Target, Replication factor A protein 3 from Sordariomycetes (possibly a single domain of it): MEPISTPRVSGRYIESYINKNVMIVGKVIQVRGTEALIDADGQISINLTAQEHLTPGNACQIIGKVNTDLSIKVLTSKDLGDNVDYNVVQSVVDATQQYREMFVFDN

Starting nanobody: QVQLQESGGGLVQAGGSLRLSCTTSGFISSIAKISWFRQAPGEEREFVGRIWWEVGATRYADSVKGRFTISRDNAKNTFYLQMNSLKTEDTAVYYCAAKTWDDPDDYWGQGTQVTVSS

Folding the sequences together gives this model.
Amino acid sequence: MEPISTPRVSGRYIESYINKNVMIVGKVIQVRGTEALIDADGQISINLTAQEHLTPGNACQIIGKVNTDLSIKVLTSKDLGDNVDYNVVQSVVDATQQYREMFVFDN
Amino acid sequence: QVQLQESGGGLVQAGGSLRLSCTTSGFISSIAKISWFRQAPGEEREFVGRIWWEVGATRYADSVKGRFTISRDNAKNTFYLQMNSLKTEDTAVYYCAAKTWDDPDDYWGQGTQVTVSS
């Protein structure tokens, strides 16, 4: 199996990852059927399968592929409960993205 | 089951404004979100923005943020794309699309041409 990078993103970075797998942490706002809305530095649409059980009000971790409409098709999800500091989450994302931008990884 | 029709396209000078409409019909209670896309000749279709039907939350592509606004008419099944401070690179066919709660495929309108002249 070829290793696939799963960079940490949020709303401000997601447009750079169209057609790529990403990891995003956000607060679940609404879940209905196969669609969910989360807040992760902006509102992000999540396309669920029948296997995900997200809880509105809780944080979640989503690993999935970014679609051209900036929604994410879920591969895996994890409920992170209701005691997540979203400022810390965003700070980690920002640091990771800034590190990536400072170094060329194309080699 | 869900039908979409765009209107409001046309020719406008750079710096001007234009408002597009997306009228929905059919089984509209099943709609989760409405998205706008655009496609310029020779280019891939580009996401412009989206509004969640029930909660009214919006998201915009970086290229249009601050210039374009999506809204809805409370009395009608119509969504608007208000385009301000238009640039020549905004020239494209604009499409609206609906995603329903229980269907993996989107429903698309036929598109409306927007041409921004310098």

The site spans the target's strands and loops from Gln30 to Asn47 and Thr68 to Ser71, plus helical Gly11 and Glu15. The binder's CDR2 lies across the strands, CDR1 and CDR3 meet at target Glu35, and framework Phe37 and Phe47 rest against target Asp69. Numbering is sequential along each chain and follows no antibody scheme.

Every structure and outcome here is computed, and no binding has been measured. Each round mutates the incumbent, the best design so far.

## Round 1: R50S/R59K

In silico, R50S/R59K should sharply lower affinity. In CDR2, Arg50 forms a salt bridge with target Asp69 and hydrogen-bonds to its backbone and to target Ser45, while Arg59 hydrogen-bonds to the backbone of target Gly11. The variant cannot be placed reliably. Shorter side chains may miss these partners, but the two mutations' effects are not separable here.

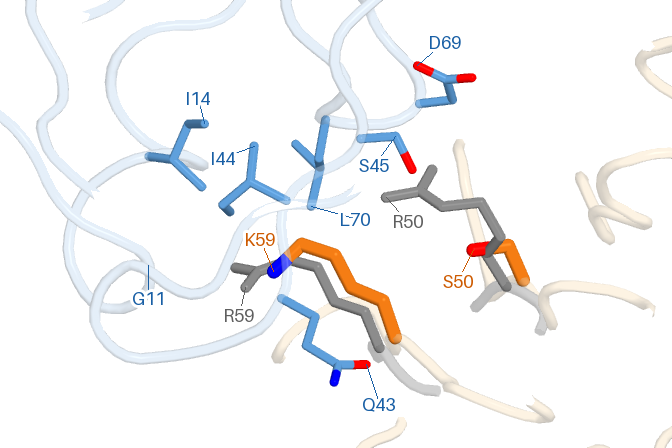
R50S/R59K near target Gly11, Ser45 and Asp69, with old side chains gray, new ones orange and target residues blue. The close-ups each come from a single predicted structure, whose polar contacts are dashed; only those that persist from model to model count as bonds in the text.

## Round 2: W101Y

By the model's reckoning, W101Y is a weaker binder than the incumbent. Like the tryptophan, CDR3's Tyr101 lies against target Arg32 and Glu35 and hydrogen-bonds through its backbone to Thr34. Elsewhere, binder Ala32 meets target Glu35 and binder Arg59 loses its packing against Gly11. These shifts explain little, though the smaller ring may cover the surface less well.

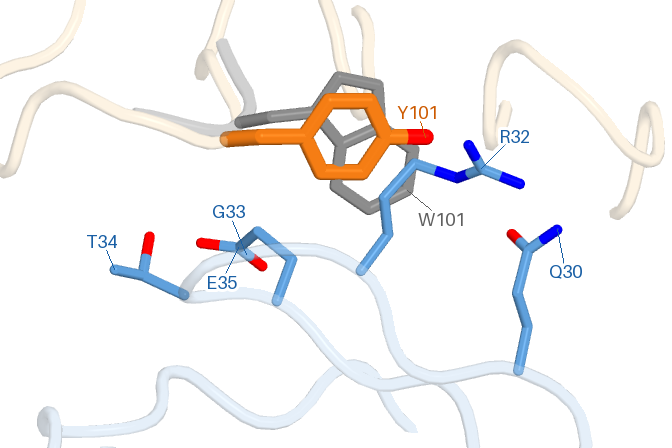
W101Y beside target Arg32, Thr34 and Glu35.

## Round 3: R50Y/R59Q

For the binder carrying R50Y/R59Q, predicted association is strongly disfavored relative to the incumbent. No dependable binding mode emerges. Both new CDR2 residues can donate hydrogen bonds, but both are neutral, and tyrosine cannot reproduce the salt bridge to target Asp69.

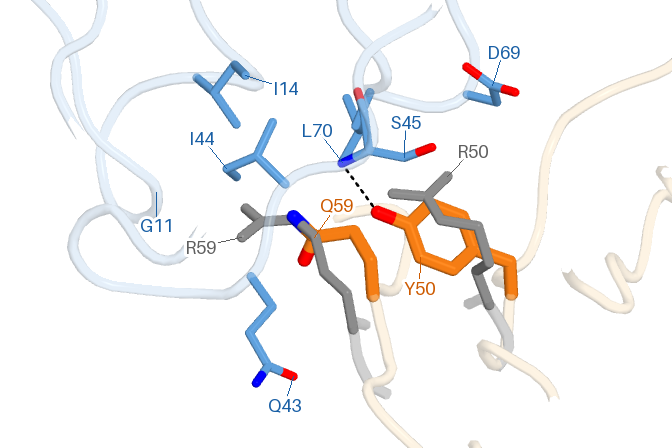
R50Y/R59Q among target Gly11, Ser45 and Asp69.

## Round 4: R50K

With R50K, expected binding moves steeply downward. The complex becomes uncertain even though the charge is preserved. This suggests that arginine's branched guanidinium group matters, linking target Ser45 and Asp69 in a way that lysine's single amine cannot.

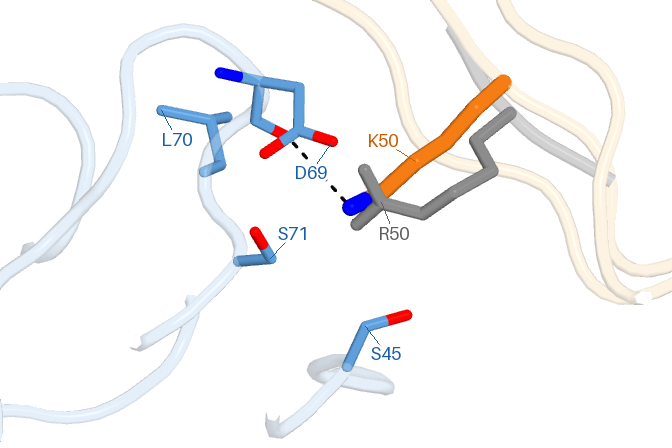
R50K near target Ser45 and Asp69.

## Round 5: W101H

In silico, W101H should greatly reduce affinity. Binder Trp101 spreads against target Arg32 and Glu35, whereas the histidine variant has no trustworthy placement. Histidine is smaller than tyrosine and fares worse, suggesting that this CDR3 position needs a broad ring.

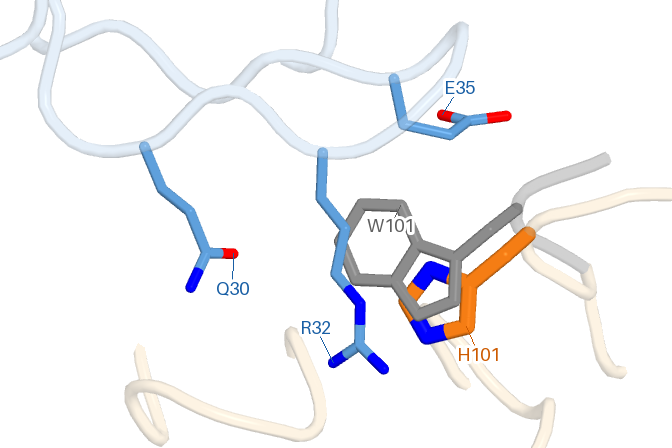
W101H with target Gln30, Arg32 and Glu35.

## Round 6: E54D

The model rates E54D about as good a binder as the incumbent, which stays. The shorter CDR2 acid keeps the hydrogen bond to target Gln30 but gives up the salt bridge to Arg32, so that direct pairing appears dispensable.

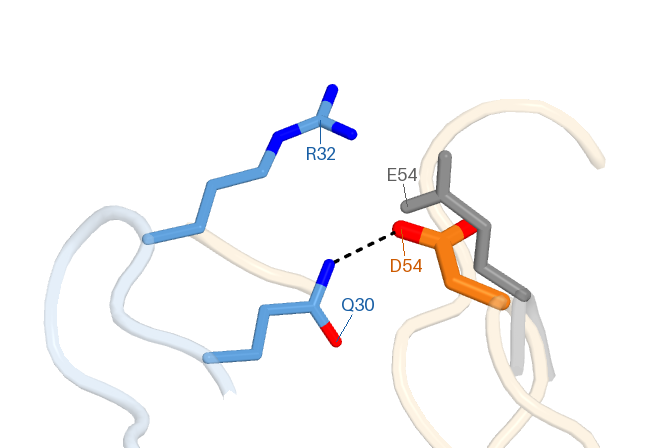
E54D beside target Gln30 and Arg32.

## Round 7: E54Q

With E54Q, computed association is disfavored. Glutamine could in principle still hydrogen-bond to target Gln30, but the variant's contacts are uncertain. Since aspartate is tolerated, negative charge near target Arg32 may help even without a direct salt bridge.

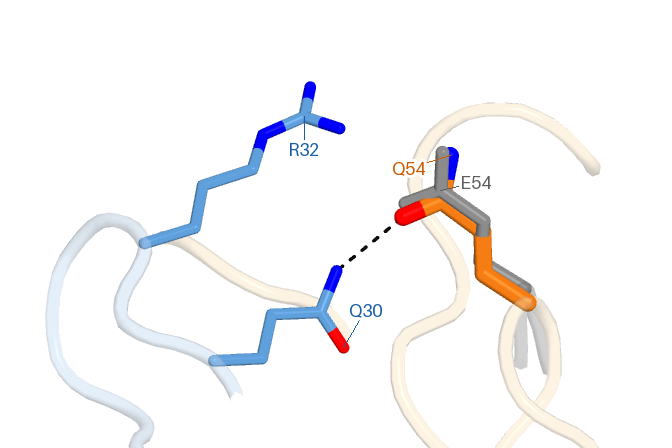
E54Q beside target Gln30 and Arg32.

## Round 8: R59V

For R59V, the predicted direction of binding is downward. Binder Arg59 touches target Gly11 and bonds to its backbone. Valine is plausibly too short to reach that surface, although the model offers no firm structure to confirm this.

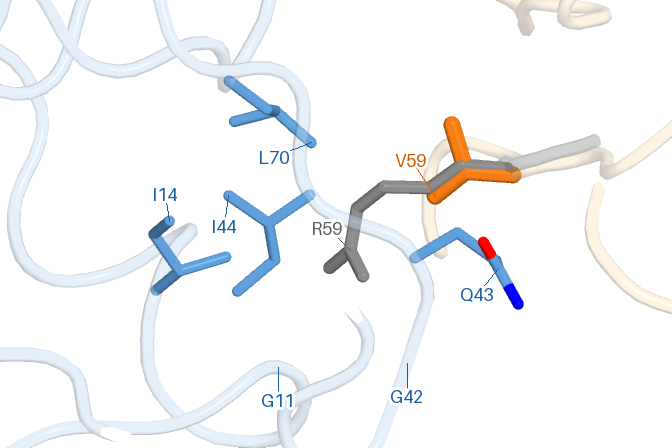
R59V near target Gly11, Gly42, Gln43 and Ile44.

## Round 9: K99D/T100V

In silico, K99D/T100V should weaken binding severely. In CDR3, Lys99 lies against target Glu35, while Thr100 has no lasting target contact. The variant's orientation is unresolved. Repulsion between the new aspartate and Glu35 is one possible cause, and a loop reshaped by valine is another.

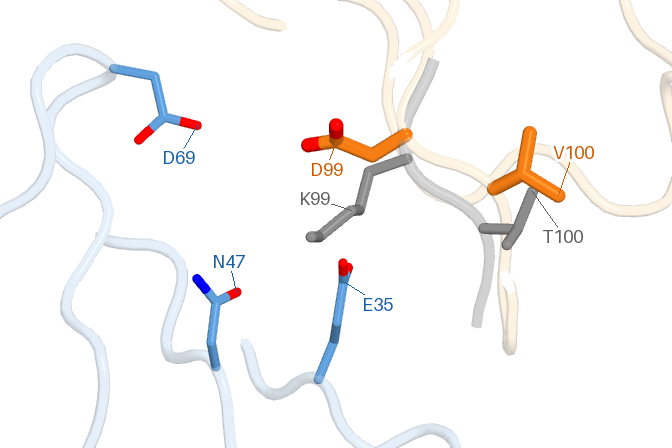
K99D/T100V with target Glu35, Asn47 and Asp69.

## Round 10: A57Y/K99N

By the model's reckoning, A57Y/K99N binds far more weakly than the incumbent. CDR2's small Ala57 sits against target Gln43, where tyrosine might be crowded, and asparagine removes a positive charge beside target Glu35. Without a credible complex or single mutants, neither change can be blamed alone.

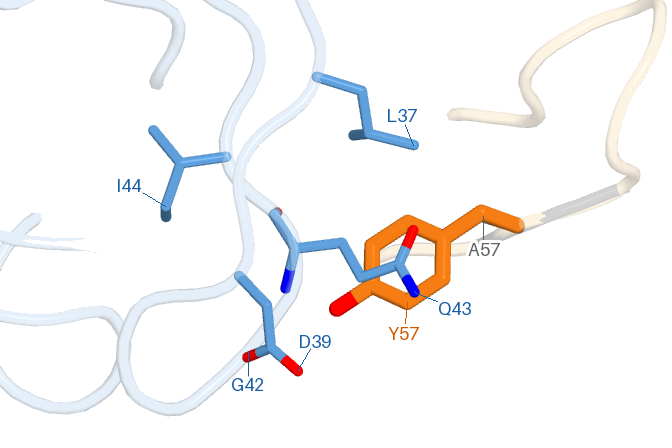
A57Y, overlaid on the earlier design's pose, near target Leu37 and Gln43.

## Round 11: K33Y

For the binder carrying K33Y, predicted association is strongly favored, and it becomes the incumbent. In CDR1, the Lys33 salt bridge to target Glu35 gives way to a tyrosine that both hydrogen-bonds to that glutamate and rests against it. Binder Arg50 also gains packing against target Ser45, while binder Glu54 loses its bridge to Arg32.

Exposed salt bridges often contribute little because water competes for both charges. A ring that covers surface while keeping a polar bond probably suits this spot better.

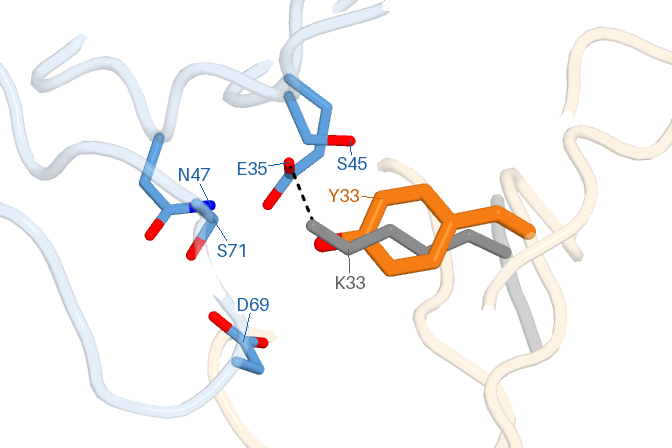
K33Y near target Glu35, Ser45 and Asn47.

## Round 12: E54D

With E54D on the Tyr33 background, expected binding stays about level, and Glu54 is retained. Either acid hydrogen-bonds to target Gln30, again suggesting that length matters little here.

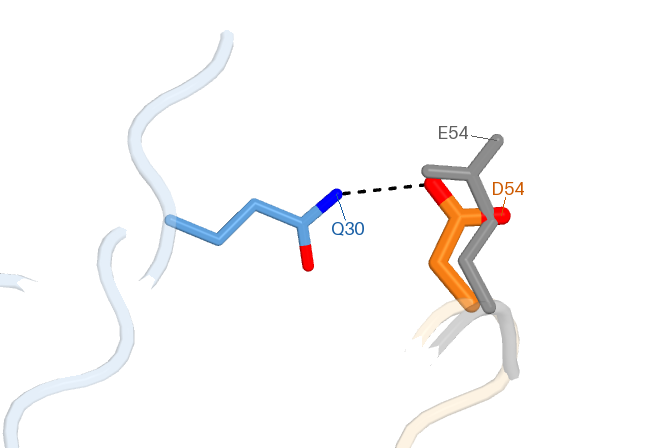
E54D next to target Gln30.

## Round 13: Y33N/W101Y

In silico, Y33N/W101Y should lower affinity. Binder Asn33 lets go of target Glu35 and only grazes Ser45. Binder Tyr101 gains a hydrogen bond to target Gln30 but also leaves Glu35. Among other shifts, binder Glu54 regains its bridge to target Arg32, and binder Asp106 approaches the like-charged target Asp69. Uncovering Glu35 may outweigh the new polar bonds.

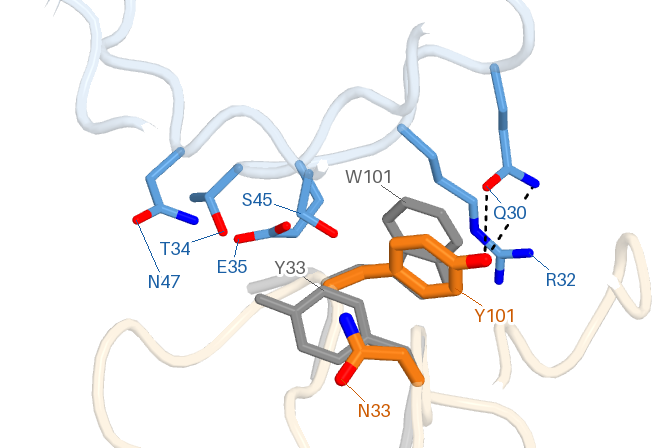
Y33N/W101Y among target Gln30, Arg32, Glu35 and Ser45.

## Round 14: R50K/W52V

The model judges R50K/W52V a much weaker binder than the incumbent. CDR2's Trp52 covers target Ala36, Leu37 and Ser45 and hydrogen-bonds to the serine, which valine's side chain cannot do. The variant finds no settled position, but R50K is already very damaging alone, so the cost of W52V is unknown.

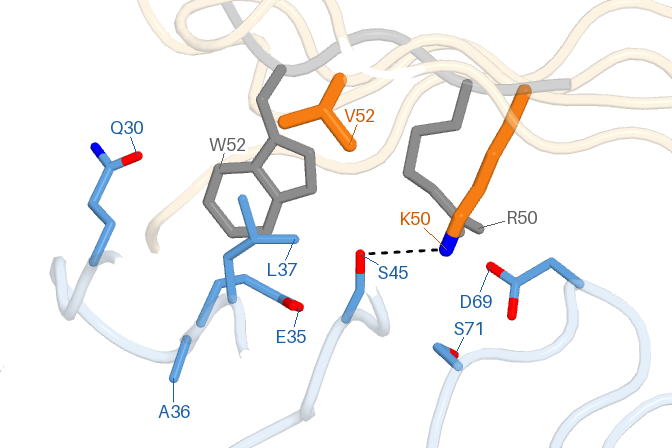
R50K/W52V near target Ala36, Leu37, Ser45 and Asp69.

## Round 15: R59W/D106E

With R59W/D106E, computed association is favored, and both mutations join K33Y in the incumbent. Binder Trp59 gives up arginine's hydrogen bond to target Gly11 but still touches that residue and extends across Gly42, Gln43 and Ile44. Glycines leave the backbone accessible, which may suit a flat indole ring.

In CDR3, Asp106 has no persistent contact, whereas Glu106 comes near target Asp69, a potentially repulsive pairing. The added packing is a plausible source of the gain, but no variant separates the two mutations.

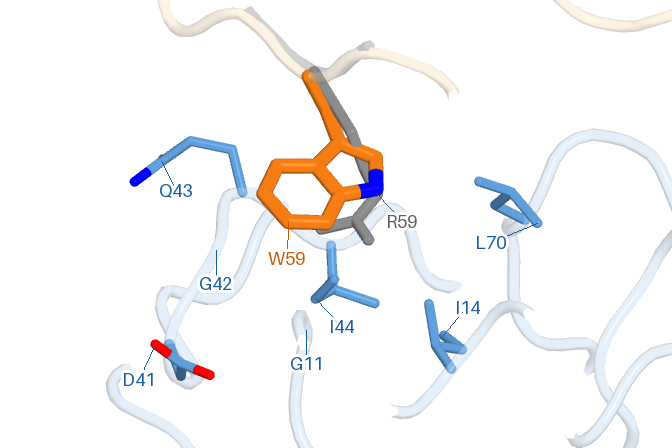
R59W with target Gly11, Gly42, Gln43 and Ile44.

## Round 16: R50N/W59E

For R50N/W59E, predicted binding heads sharply downward. The variant cannot be positioned with any certainty. It removes both the arginine paired with target Asp69 and the ring over target Gly42 to Ile44, and either loss could contribute.

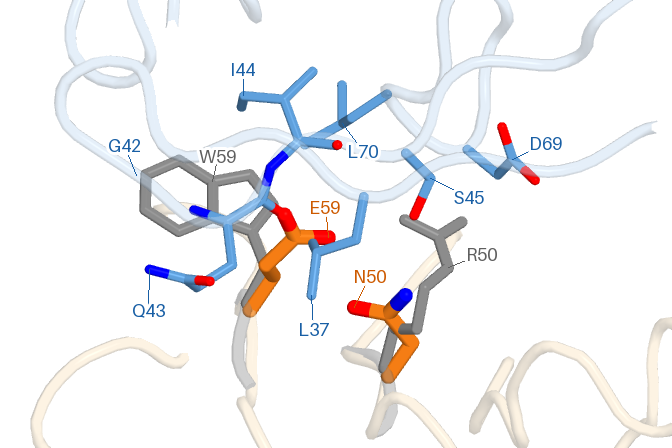
R50N/W59E, overlaid on the earlier design's pose, near target Gln43, Ser45 and Asp69.

## Round 17: R50T/W101D

In silico, R50T/W101D should cut affinity drastically. Binder Thr50 makes no stable target contact. Binder Asp101 forms a salt bridge with target Arg32 but lacks tryptophan's contacts with Gln30 and Glu35.

The backbones of binder Ser29 and Ile31 now bond to that same arginine, binder Tyr33 loses its hydrogen bond to Glu35, and binder Trp59 shifts from the target's glycines toward Leu37. The interface seems to rearrange, and the new bonds evidently do not compensate.

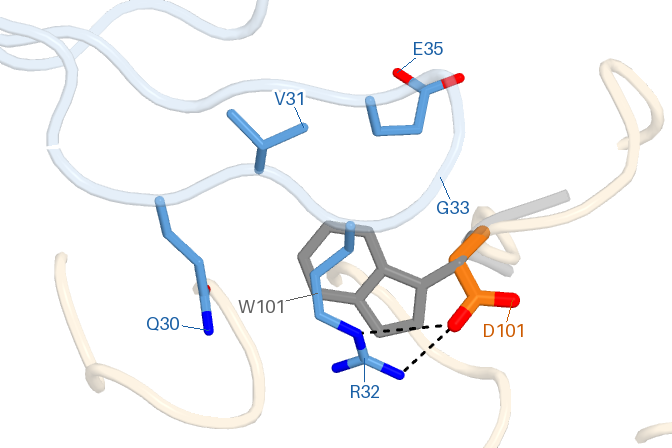
W101D beside target Gln30, Arg32 and Glu35.

## Round 18: D102Y

By the model's reckoning, D102Y binds about as well as the incumbent, and it is not carried forward. CDR3's Asp102 only brushes target Gly33 and Thr34, whereas tyrosine leans on Arg32 and Gly33. The contacts do not explain why this closer fit brings no clear gain.

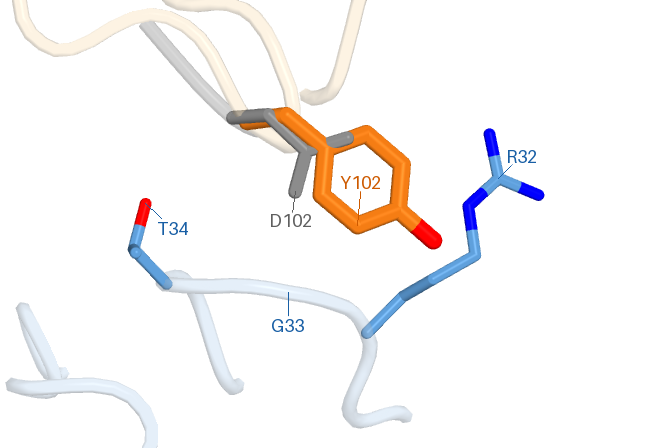
D102Y near target Arg32, Gly33 and Thr34.

## The resulting design

The best design carries K33Y/R59W/D106E and is predicted to bind far better than the start, with a confidently modelled interface.

Final sequence: QVQLQESGGGLVQAGGSLRLSCTTSGFISSIAYISWFRQAPGEEREFVGRIWWEVGATWYADSVKGRFTISRDNAKNTFYLQMNSLKTEDTAVYYCAAKTWDDPDEYWGQGTQVTVSS

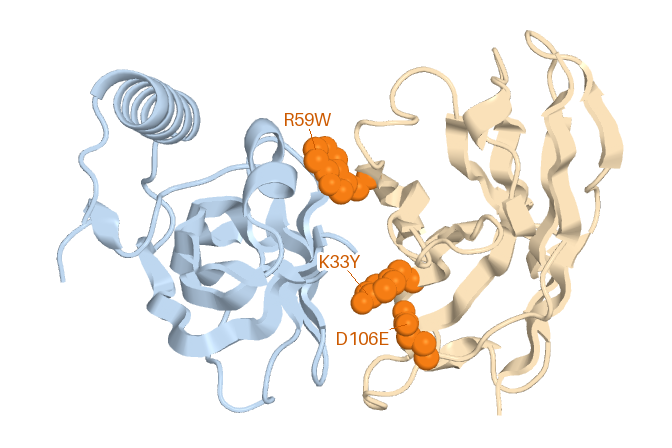
The whole final complex, with the target pale blue, the binder pale orange and the K33Y/R59W/D106E side chains as orange spheres.

The predictions favor a binder with a precise polar anchor and broad aromatic contacts. The anchor is Arg50, which links target Ser45 and Asp69. Tyrosine is preferred at binder position 33, against target Glu35, and tryptophan at 101, over target Gln30, Arg32 and Glu35. Binder Trp52 and Trp59 cover the target's strands and neighboring glycines, although neither tryptophan is tested alone and Trp59 is favored only in company with Glu106. Binder position 54 accepts either acid beside target Gln30, and 102 accepts aspartate or tyrosine.

The predictions argue against replacing binder Arg50, even with lysine, shrinking the ring at 101, neutralizing 54 with glutamine or shortening 59 to valine. Keeping binder Ala57, Lys99 and Thr100 is also prudent, though that evidence comes only from paired mutations.